# A nanobody against a helical face of a DUF342 protein

The surface this nanobody covers is built from helices, with charged side chains set among hydrophobic and aromatic ones. It belongs to a DUF342 domain-containing protein from a Chloroflexota bacterium, and the sequence may represent just one domain.

Target: MMTATSEGASHQELTTELQALDRQLRNLSQQWEEVERAISQKIRQRRELIARQQETNQDHEAEINRLQSDVYALRDRLDQLRDSHLDFSALYRILQQAKA

Starting nanobody: QVQLQESGGGLVQAGGSLRLSCAASGGTSRIDAMAWFRQAPGKAREFAAGISWKGGSTDYEDSVKGRFTISRDNAKNTMYLQMNSLKPEDTAVYYCAAGFSLRGGVRLPEELVLYWGKGTQVTVSS

Computed backbone of the complex, before any changes:
């Protein structure tokens, strides 16, 4: 059993850290939603350019390819956000157990 | 560049069956879901069936559950739609689609479809 004085002070510090981690997890979730919307928007823009190219016979291939590249880069960003969220979630669980 | 080519469409009597194929080429490693959408005359294109590459999970629109089966042959990079007990209301152009089912969902949302096939006509007569 940890000492009551040490655990009591550690308890307040753990509560503060858990609140900070909770804010970070919410921030990562918000970033995820923003990146998802950006992916959807770039897919739509690419689709519209393909249609316009077919209708007008104007060459938009460079921008179509750039939008596709952007989509893949944003998809890679989602993997990074997921990995960060997993790391912080694991730390949150560890600190939550330590607080209990 | 991923290219999708549908085949297997045609004319069939009600109660009959068809099997659609979608051959994928051009590097499918960056997509995580494929689906069949369909567009009946004068209607919006709608999801019919989907399959995720992660674990092979499937999902179906309610109107086709129990009658349609989606599957994939990874060796051939080909997705299939087995359509049984066909009804006249199944008449549509069927499109192969590939893209992202973000957040691990099985159903590929239309706004996240990156690649579309040209479509194959399915006509079910009375």
């Amino acid at each position: 059993m940890m000492t009551a004085t040490s655990e009591g002070a550690s308890h307040q510090e753990l509560t503060t850290e858990l609140q900070a981690l909770d804010r970070q997890l919410r921030n990562l979730s918000q970033q995820w939603e923003e990146v998802e919307r950006a992916i959807s928007q770039k897919i739509r823009q690419r689709r519209e350019l393909i249609a316009r190219q077919q209708e007008t016979n104007q060459d938009h291939e460079a921008e179509i390819n750039r939008l596709q590249s952007d989509v893949y880069a944003l998809r890679d960003r989602l993997d990074q956000l997921r990995d960060s969220h997993l790391d912080f979630s694991a730390l949150y669980r560890i600190l939550q157990q330590a607080k209990a | 560049q991923v290219q999708l080519q549908e085949s297997g469409g045609g004319l069939v009597q009600a109660g009959g069956s068809l099997r659609l194929s979608c051959a994928a080429s051009g590097g499918t490693s960056r997509i995580d879901a494929m689906a069949w959408f369909r567009q009946a005359p004068g209607k919006a294109r709608e999801f019919a069936a989907g399959i995720s590459w992660k674990g092979g999970s499937t999902d179906y629109e309610d109107s086709v559950k129990g009658r349609f089966t989606i599957s994939r042959d990874n060796a051939k990079n080909t997705m299939y739609l087995q359509m049984n007990s066909l009804k006249p209301e199944d008449t549509a152009v069927y499109y192969c689609a590939a893209g992202f089912s973000l957040r691990g969902g099985v159903r590929l949302p239309e706004e996240l479809v990156l690649y579309w096939g040209k479509g194959t006509q399915v006509t079910v007569s009375s």

Numbering runs sequentially along each chain and follows no antibody scheme. The structures here are computed, so every effect on binding is a prediction. Each round makes substitutions in the binder and compares the result with the baseline, the best design so far.

## Val113Leu

Val113, in the binder's CDR3 loop, hydrogen-bonds through its backbone to target Arg47. Does its side chain matter? Val113Leu is predicted to be strongly deleterious, and the variant has no reliable pose. Leucine has the same backbone groups, so perhaps valine's compact, branched shape helps position them.

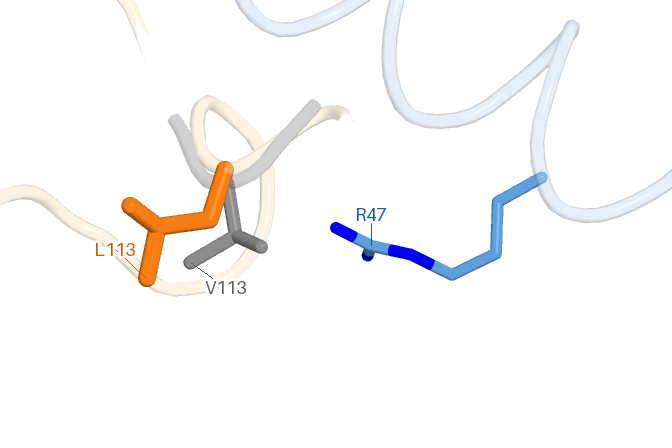
Val113Leu overlaid on the baseline pose near target Arg47, with the old side chain gray, the new one orange and target residues blue. Only one of the repeated predictions is pictured each time, with dashes for its possible hydrogen bonds; the discussion ignores those that don't recur across predictions.

## Arg30Thr

In CDR1, Arg30 lies against target Tyr72, hydrogen-bonds to that residue's backbone and forms a salt bridge with Asp76. Can a small polar residue stand in? The prediction for Arg30Thr is strongly deleterious. No convincing complex emerges, probably because threonine lacks both the reach and the charge.

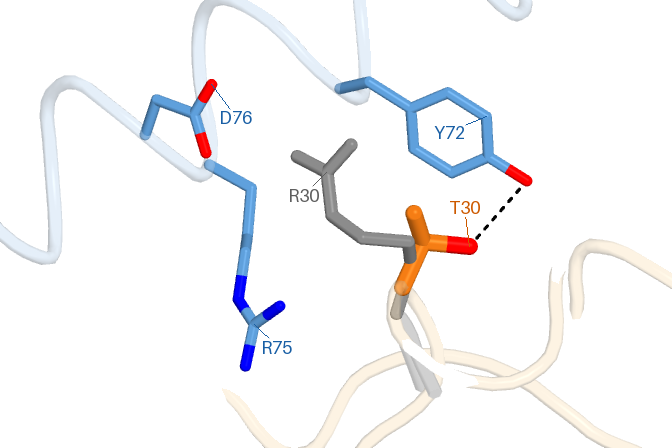
Arg30Thr with target Tyr72, Arg75 and Asp76.

## Arg30Tyr

What if an aromatic ring takes over Arg30's place beside target Tyr72 and Asp76? Arg30Tyr is predicted to be deleterious, though less so than threonine. Tyrosine still rests on Tyr72, but the hydrogen bond and salt bridge disappear. Bulk appears to do only part of arginine's job.

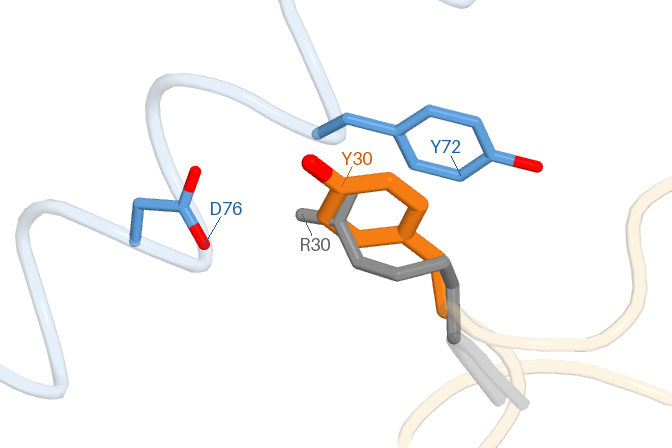
Arg30Tyr with target Tyr72 and Asp76.

## Arg103Lys

Arg103 in CDR3 presses against target Glu36 and pairs with its charge. Will another basic residue do? Arg103Lys is predicted to be neutral. Lysine gives up the packing but keeps the salt bridge, suggesting that charge is what counts here. The baseline retains arginine.

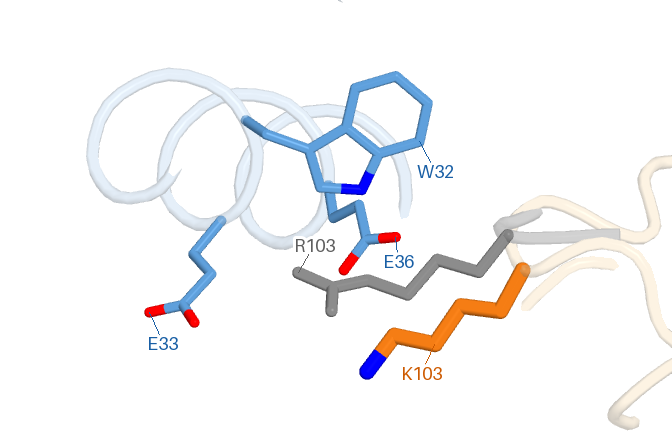
Arg103Lys with target Trp32, Glu33 and Glu36.

## Glu111Pro and Leu114Met

In CDR3, Glu111 only grazes target Ser40, Ile43 and Arg47, while Leu114 packs against Arg46 and Tyr72 and hydrogen-bonds through its backbone to Arg46. What happens with Glu111Pro and Leu114Met together? The pair is predicted to be strongly deleterious, leaving the pose uncertain. Proline may distort the loop, or flexible methionine may fit less snugly; the effects cannot be separated.

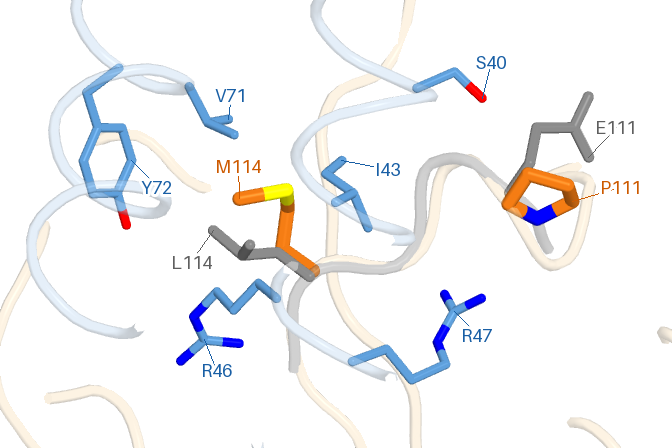
Glu111Pro and Leu114Met overlaid on the baseline pose, with target Ser40, Ile43, Arg46, Arg47, Val71 and Tyr72.

## Arg30His and Phe100His

Arg30 engages target Tyr72 and Asp76, and Phe100 in CDR3 sits against Val71, Tyr72 and Arg75. Can histidine serve at both sites? Together, Arg30His and Phe100His are predicted to be severely deleterious, with no dependable pose. Histidine is shorter than arginine, usually uncharged, and more polar than phenylalanine, so either substitution could be responsible.

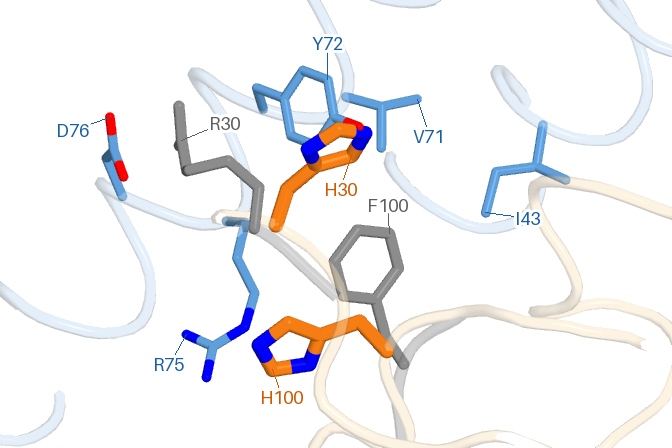
Arg30His and Phe100His overlaid on the baseline pose, with target Ile43, Val71, Tyr72, Arg75 and Asp76.

## Leu112Ala

Leu112 in CDR3 rests on target Ser40. How much does that contact need a large side chain? Trimming it with Leu112Ala is predicted to be highly deleterious. The model cannot settle on a complex, which suggests that leucine's bulk fills space against the helix or supports the loop.

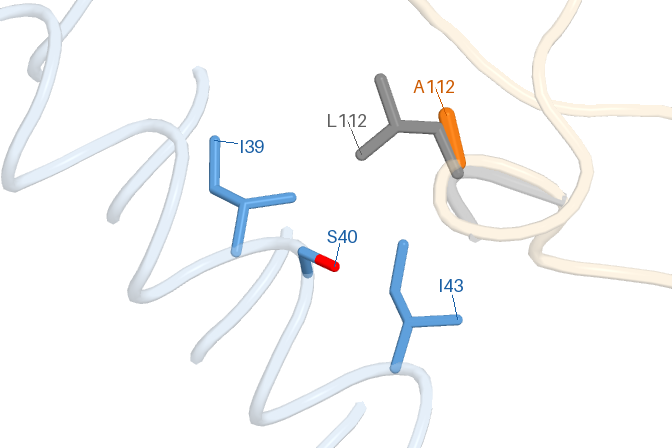
Leu112Ala overlaid on the baseline pose, with target Ile39, Ser40 and Ile43.

## Arg30His and Arg103Pro

Arg30 and Arg103 form salt bridges with target Asp76 and Glu36, respectively. How does the binder fare with Arg30His and Arg103Pro? The predicted effect is strongly deleterious, and the docking is unreliable. Losing two positive charges is a plausible cause, as is proline's constraint on the backbone, but neither substitution is tested alone.

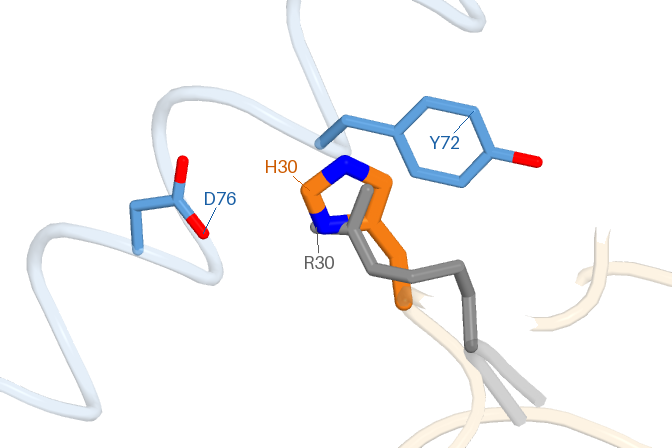
Arg30His, one of the two substitutions, with target Tyr72 and Asp76.

## Asp32Ala

The binder's Asp32, in CDR1, forms a salt bridge with target Arg75. Is a methyl group enough here? Asp32Ala is predicted to be strongly deleterious. No trustworthy pose remains, consistent with Arg75 needing an acidic partner.

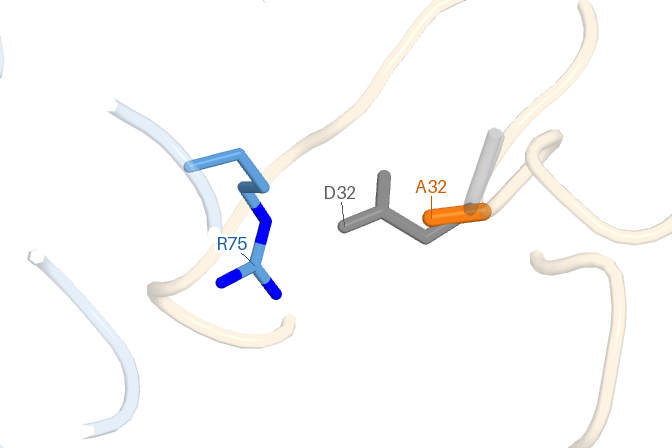
Asp32Ala overlaid on the baseline pose, with target Arg75.

## Tyr115Gly

Tyr115 in CDR3 packs against target Arg46 and Gln68 and hydrogen-bonds to Gln68 and Tyr72. What follows from removing its side chain? Tyr115Gly is predicted to be markedly deleterious. Glycine makes no lasting contact with the target and may also loosen the loop. With ring and hydroxyl both gone, this round cannot tell which matters.

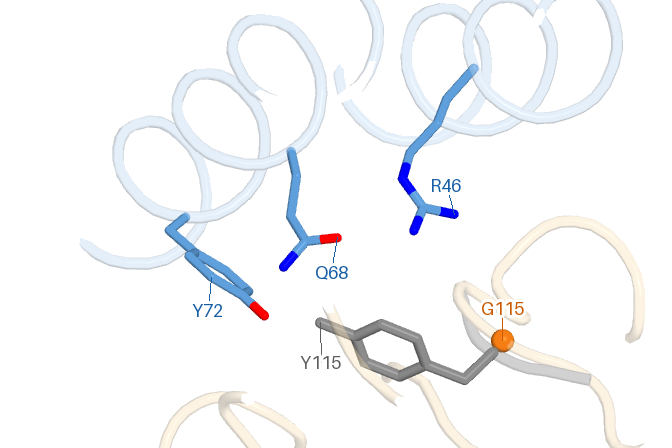
Tyr115Gly with target Arg46, Gln68 and Tyr72.

## Phe100Tyr

Phe100 lies against target Val71, Tyr72 and Arg75. What does adding a hydroxyl do? Phe100Tyr is predicted to be deleterious. The ring keeps all its partners, and binder Leu112 gains contact with target Ile43. However, Leu102 loses target Leu78, Leu114 loses its packing on Tyr72, and Val113 loses its backbone hydrogen bond to Arg47. The hydroxyl seems to shift how the whole loop sits.

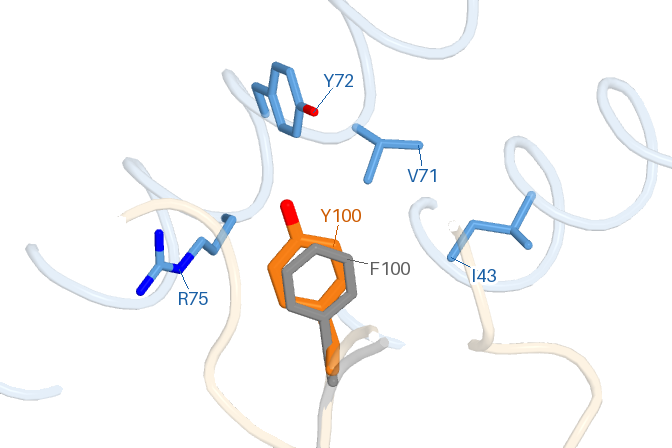
Phe100Tyr with target Ile43, Val71, Tyr72 and Arg75.

## Tyr115Phe

Tyr115 packs on target Arg46 and Gln68 and makes hydrogen bonds to Gln68 and Tyr72. What if it loses only its hydroxyl? Tyr115Phe is predicted to be beneficial and enters the baseline. The hydrogen bonds go, while the packing stays. Alongside the glycine result, this points to the ring as the useful part; the hydrogen bonds may not have repaid the cost of taking the hydroxyl out of water.

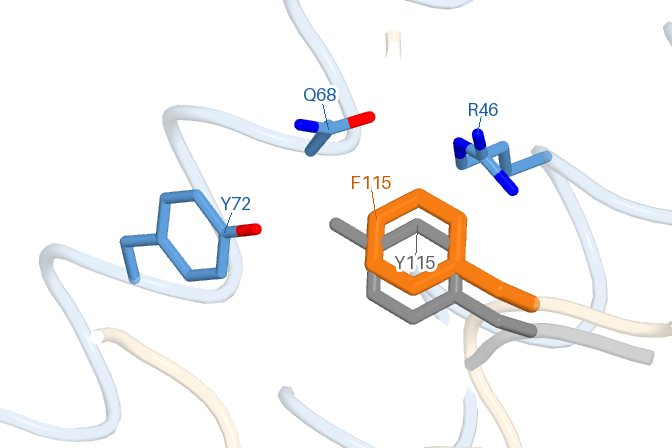
Tyr115Phe with target Arg46, Gln68 and Tyr72.

## Leu102Ile

In the new baseline, Leu102 of CDR3 touches target Glu36, Arg75 and Leu78. Does the position of its branch matter? The prediction for Leu102Ile is neutral. Isoleucine meets the same residues, so similar hydrophobic bulk appears sufficient. Leucine stays.

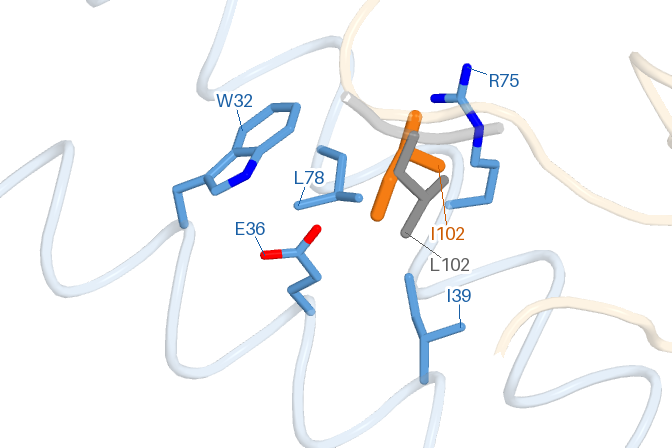
Leu102Ile with target Trp32, Glu36, Ile39, Arg75 and Leu78.

## Asp32Glu and Ala33Ile

In CDR1, Asp32 pairs with target Arg75, while Ala33 has no stable target contact. What comes of enlarging both, with Asp32Glu and Ala33Ile? The combination is predicted to be beneficial, and both substitutions join Phe115 in the baseline. Glu32 keeps the salt bridge and now also packs against Arg75, while Ile33 makes no sustained contact with the target. The longer acid may fit better, or isoleucine may brace the binder internally; neither can be credited alone.

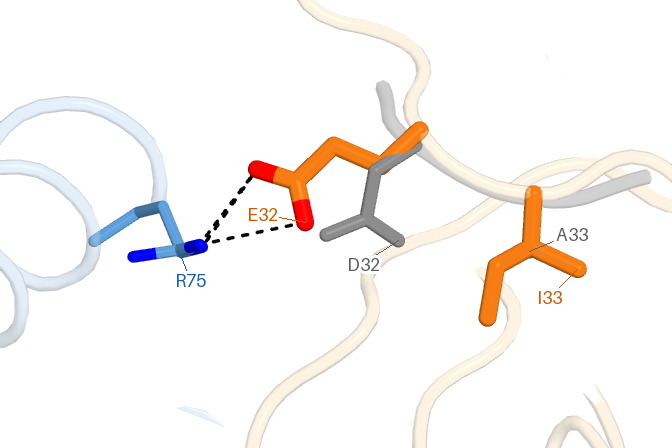
Asp32Glu and Ala33Ile with target Arg75.

## Glu111Ile

Glu111 now just brushes target Ser40 and Ile43. How does a hydrophobic residue fare there? Glu111Ile is predicted to be strongly deleterious, and no clear pose is found. Such faint contacts do not explain so large an effect. Glutamate may help shape the loop or complement the nearby target arginines.

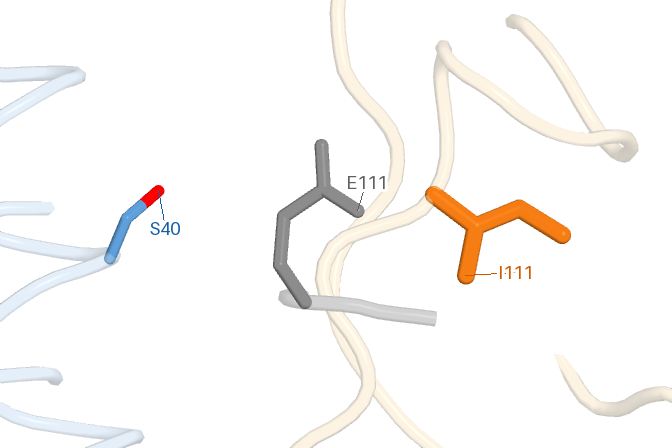
Glu111Ile overlaid on the baseline pose, with target Ser40.

## Glu111Asn and Phe115Leu

Glu111 skims target Ser40 and Ile43, and Phe115 packs against Arg46 and Gln68. What do Glu111Asn and Phe115Leu do together? They are predicted to be highly deleterious. Asn111 lightly touches Ser40, Ile43 and Arg47, Leu115 only grazes Arg46, and binder Leu102 loses contact with target Leu78. The missing ring is a plausible cause, but so is the missing glutamate.

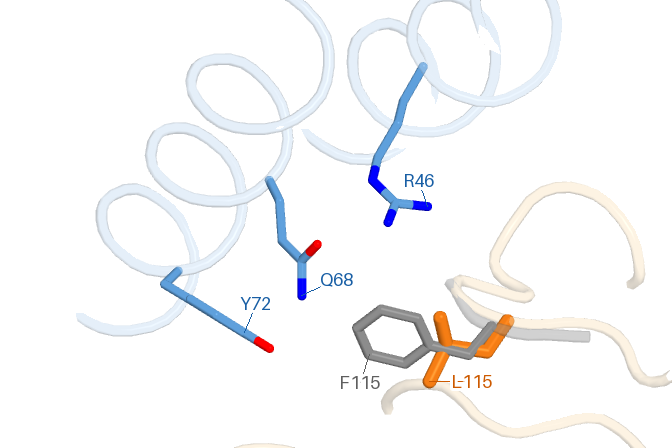
Phe115Leu, one of the two substitutions, with target Arg46, Gln68 and Tyr72.

## Leu114Trp

Leu114 sits against target Arg46 and Tyr72, with a backbone hydrogen bond to Arg46. What would a larger side chain do? Leu114Trp is predicted to be severely deleterious, with no credible pose. Tryptophan may be too bulky to let the backbone approach Arg46.

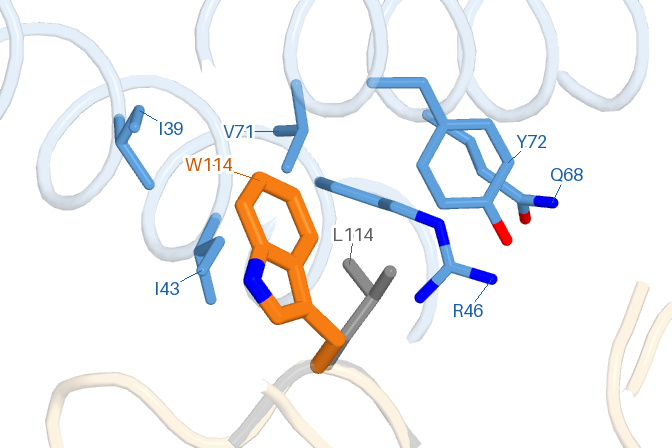
Leu114Trp overlaid on the baseline pose, with target Ile39, Ile43, Arg46, Gln68, Val71 and Tyr72.

## Glu111Tyr

Can an aromatic residue make more of Glu111's light contact with target Ser40 and Ile43? The predicted effect of Glu111Tyr is strongly deleterious, and the binder's placement becomes uncertain. Every variant lacking this glutamate fares badly, two of them with no other substitution, hinting at a role that its contacts do not reveal.

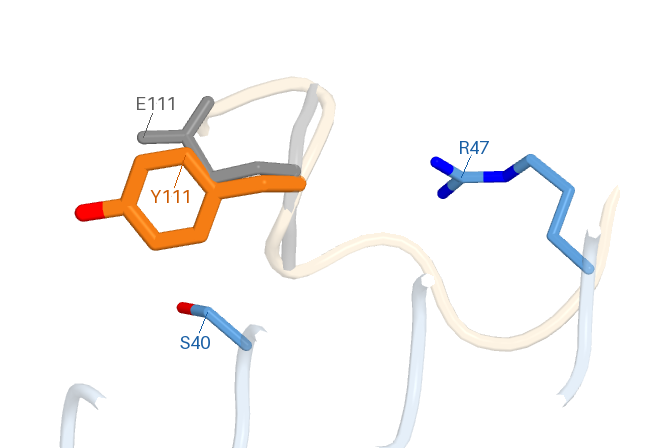
Glu111Tyr overlaid on the baseline pose, with target Ser40 and Arg47.

## What this target wants

The best design carries Asp32Glu, Ala33Ile and Tyr115Phe. It is predicted to be a large improvement on the start, with a confidently modelled interface.

Final nanobody: QVQLQESGGGLVQAGGSLRLSCAASGGTSRIEIMAWFRQAPGKAREFAAGISWKGGSTDYEDSVKGRFTISRDNAKNTMYLQMNSLKPEDTAVYYCAAGFSLRGGVRLPEELVLFWGKGTQVTVSS

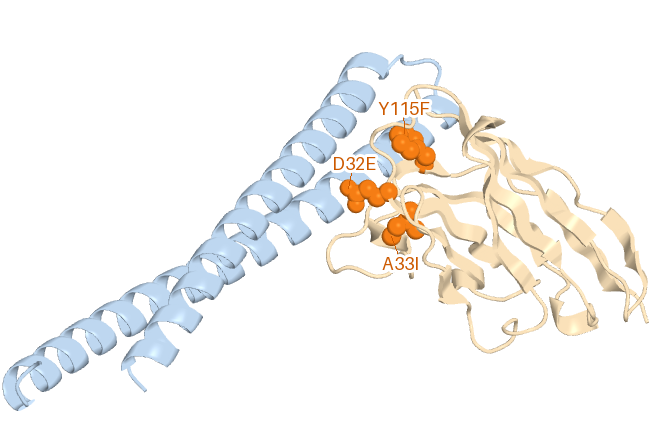
The final complex, with the target pale blue, the binder pale orange and side chains that differ from the start as orange spheres.

The predictions favor matched charges at three binder positions: arginine at 30 for target Asp76 and Tyr72, an acid at 32 for Arg75 (best as glutamate accompanied by Ile33), and arginine or lysine at 103 for Glu36.

For packing, they favor phenylalanine at 100 against target Val71, Tyr72 and Arg75, and at 115 against Arg46 and Gln68. Leucine or isoleucine suits 102, which in the final model meets Glu36, Ile39 and Leu78. Leu112 covers Ser40, and Leu114 lies against Arg46 and Tyr72.

Backbone hydrogen bonds tie binder Glu110 and Val113 to target Arg47, and Leu114 to Arg46. The framework's Gln1 also hydrogen-bonds to Arg46 and Asn65 in the final model, though its contribution is untested.

The predictions argue against removing the paired charges, adding hydroxyls to the two phenylalanines, or stripping down the side chains at 112 and 115. They also favor leaving the stretch from Glu111 to Leu114 alone, since even a residue that scarcely meets the target can matter greatly to the modelled complex.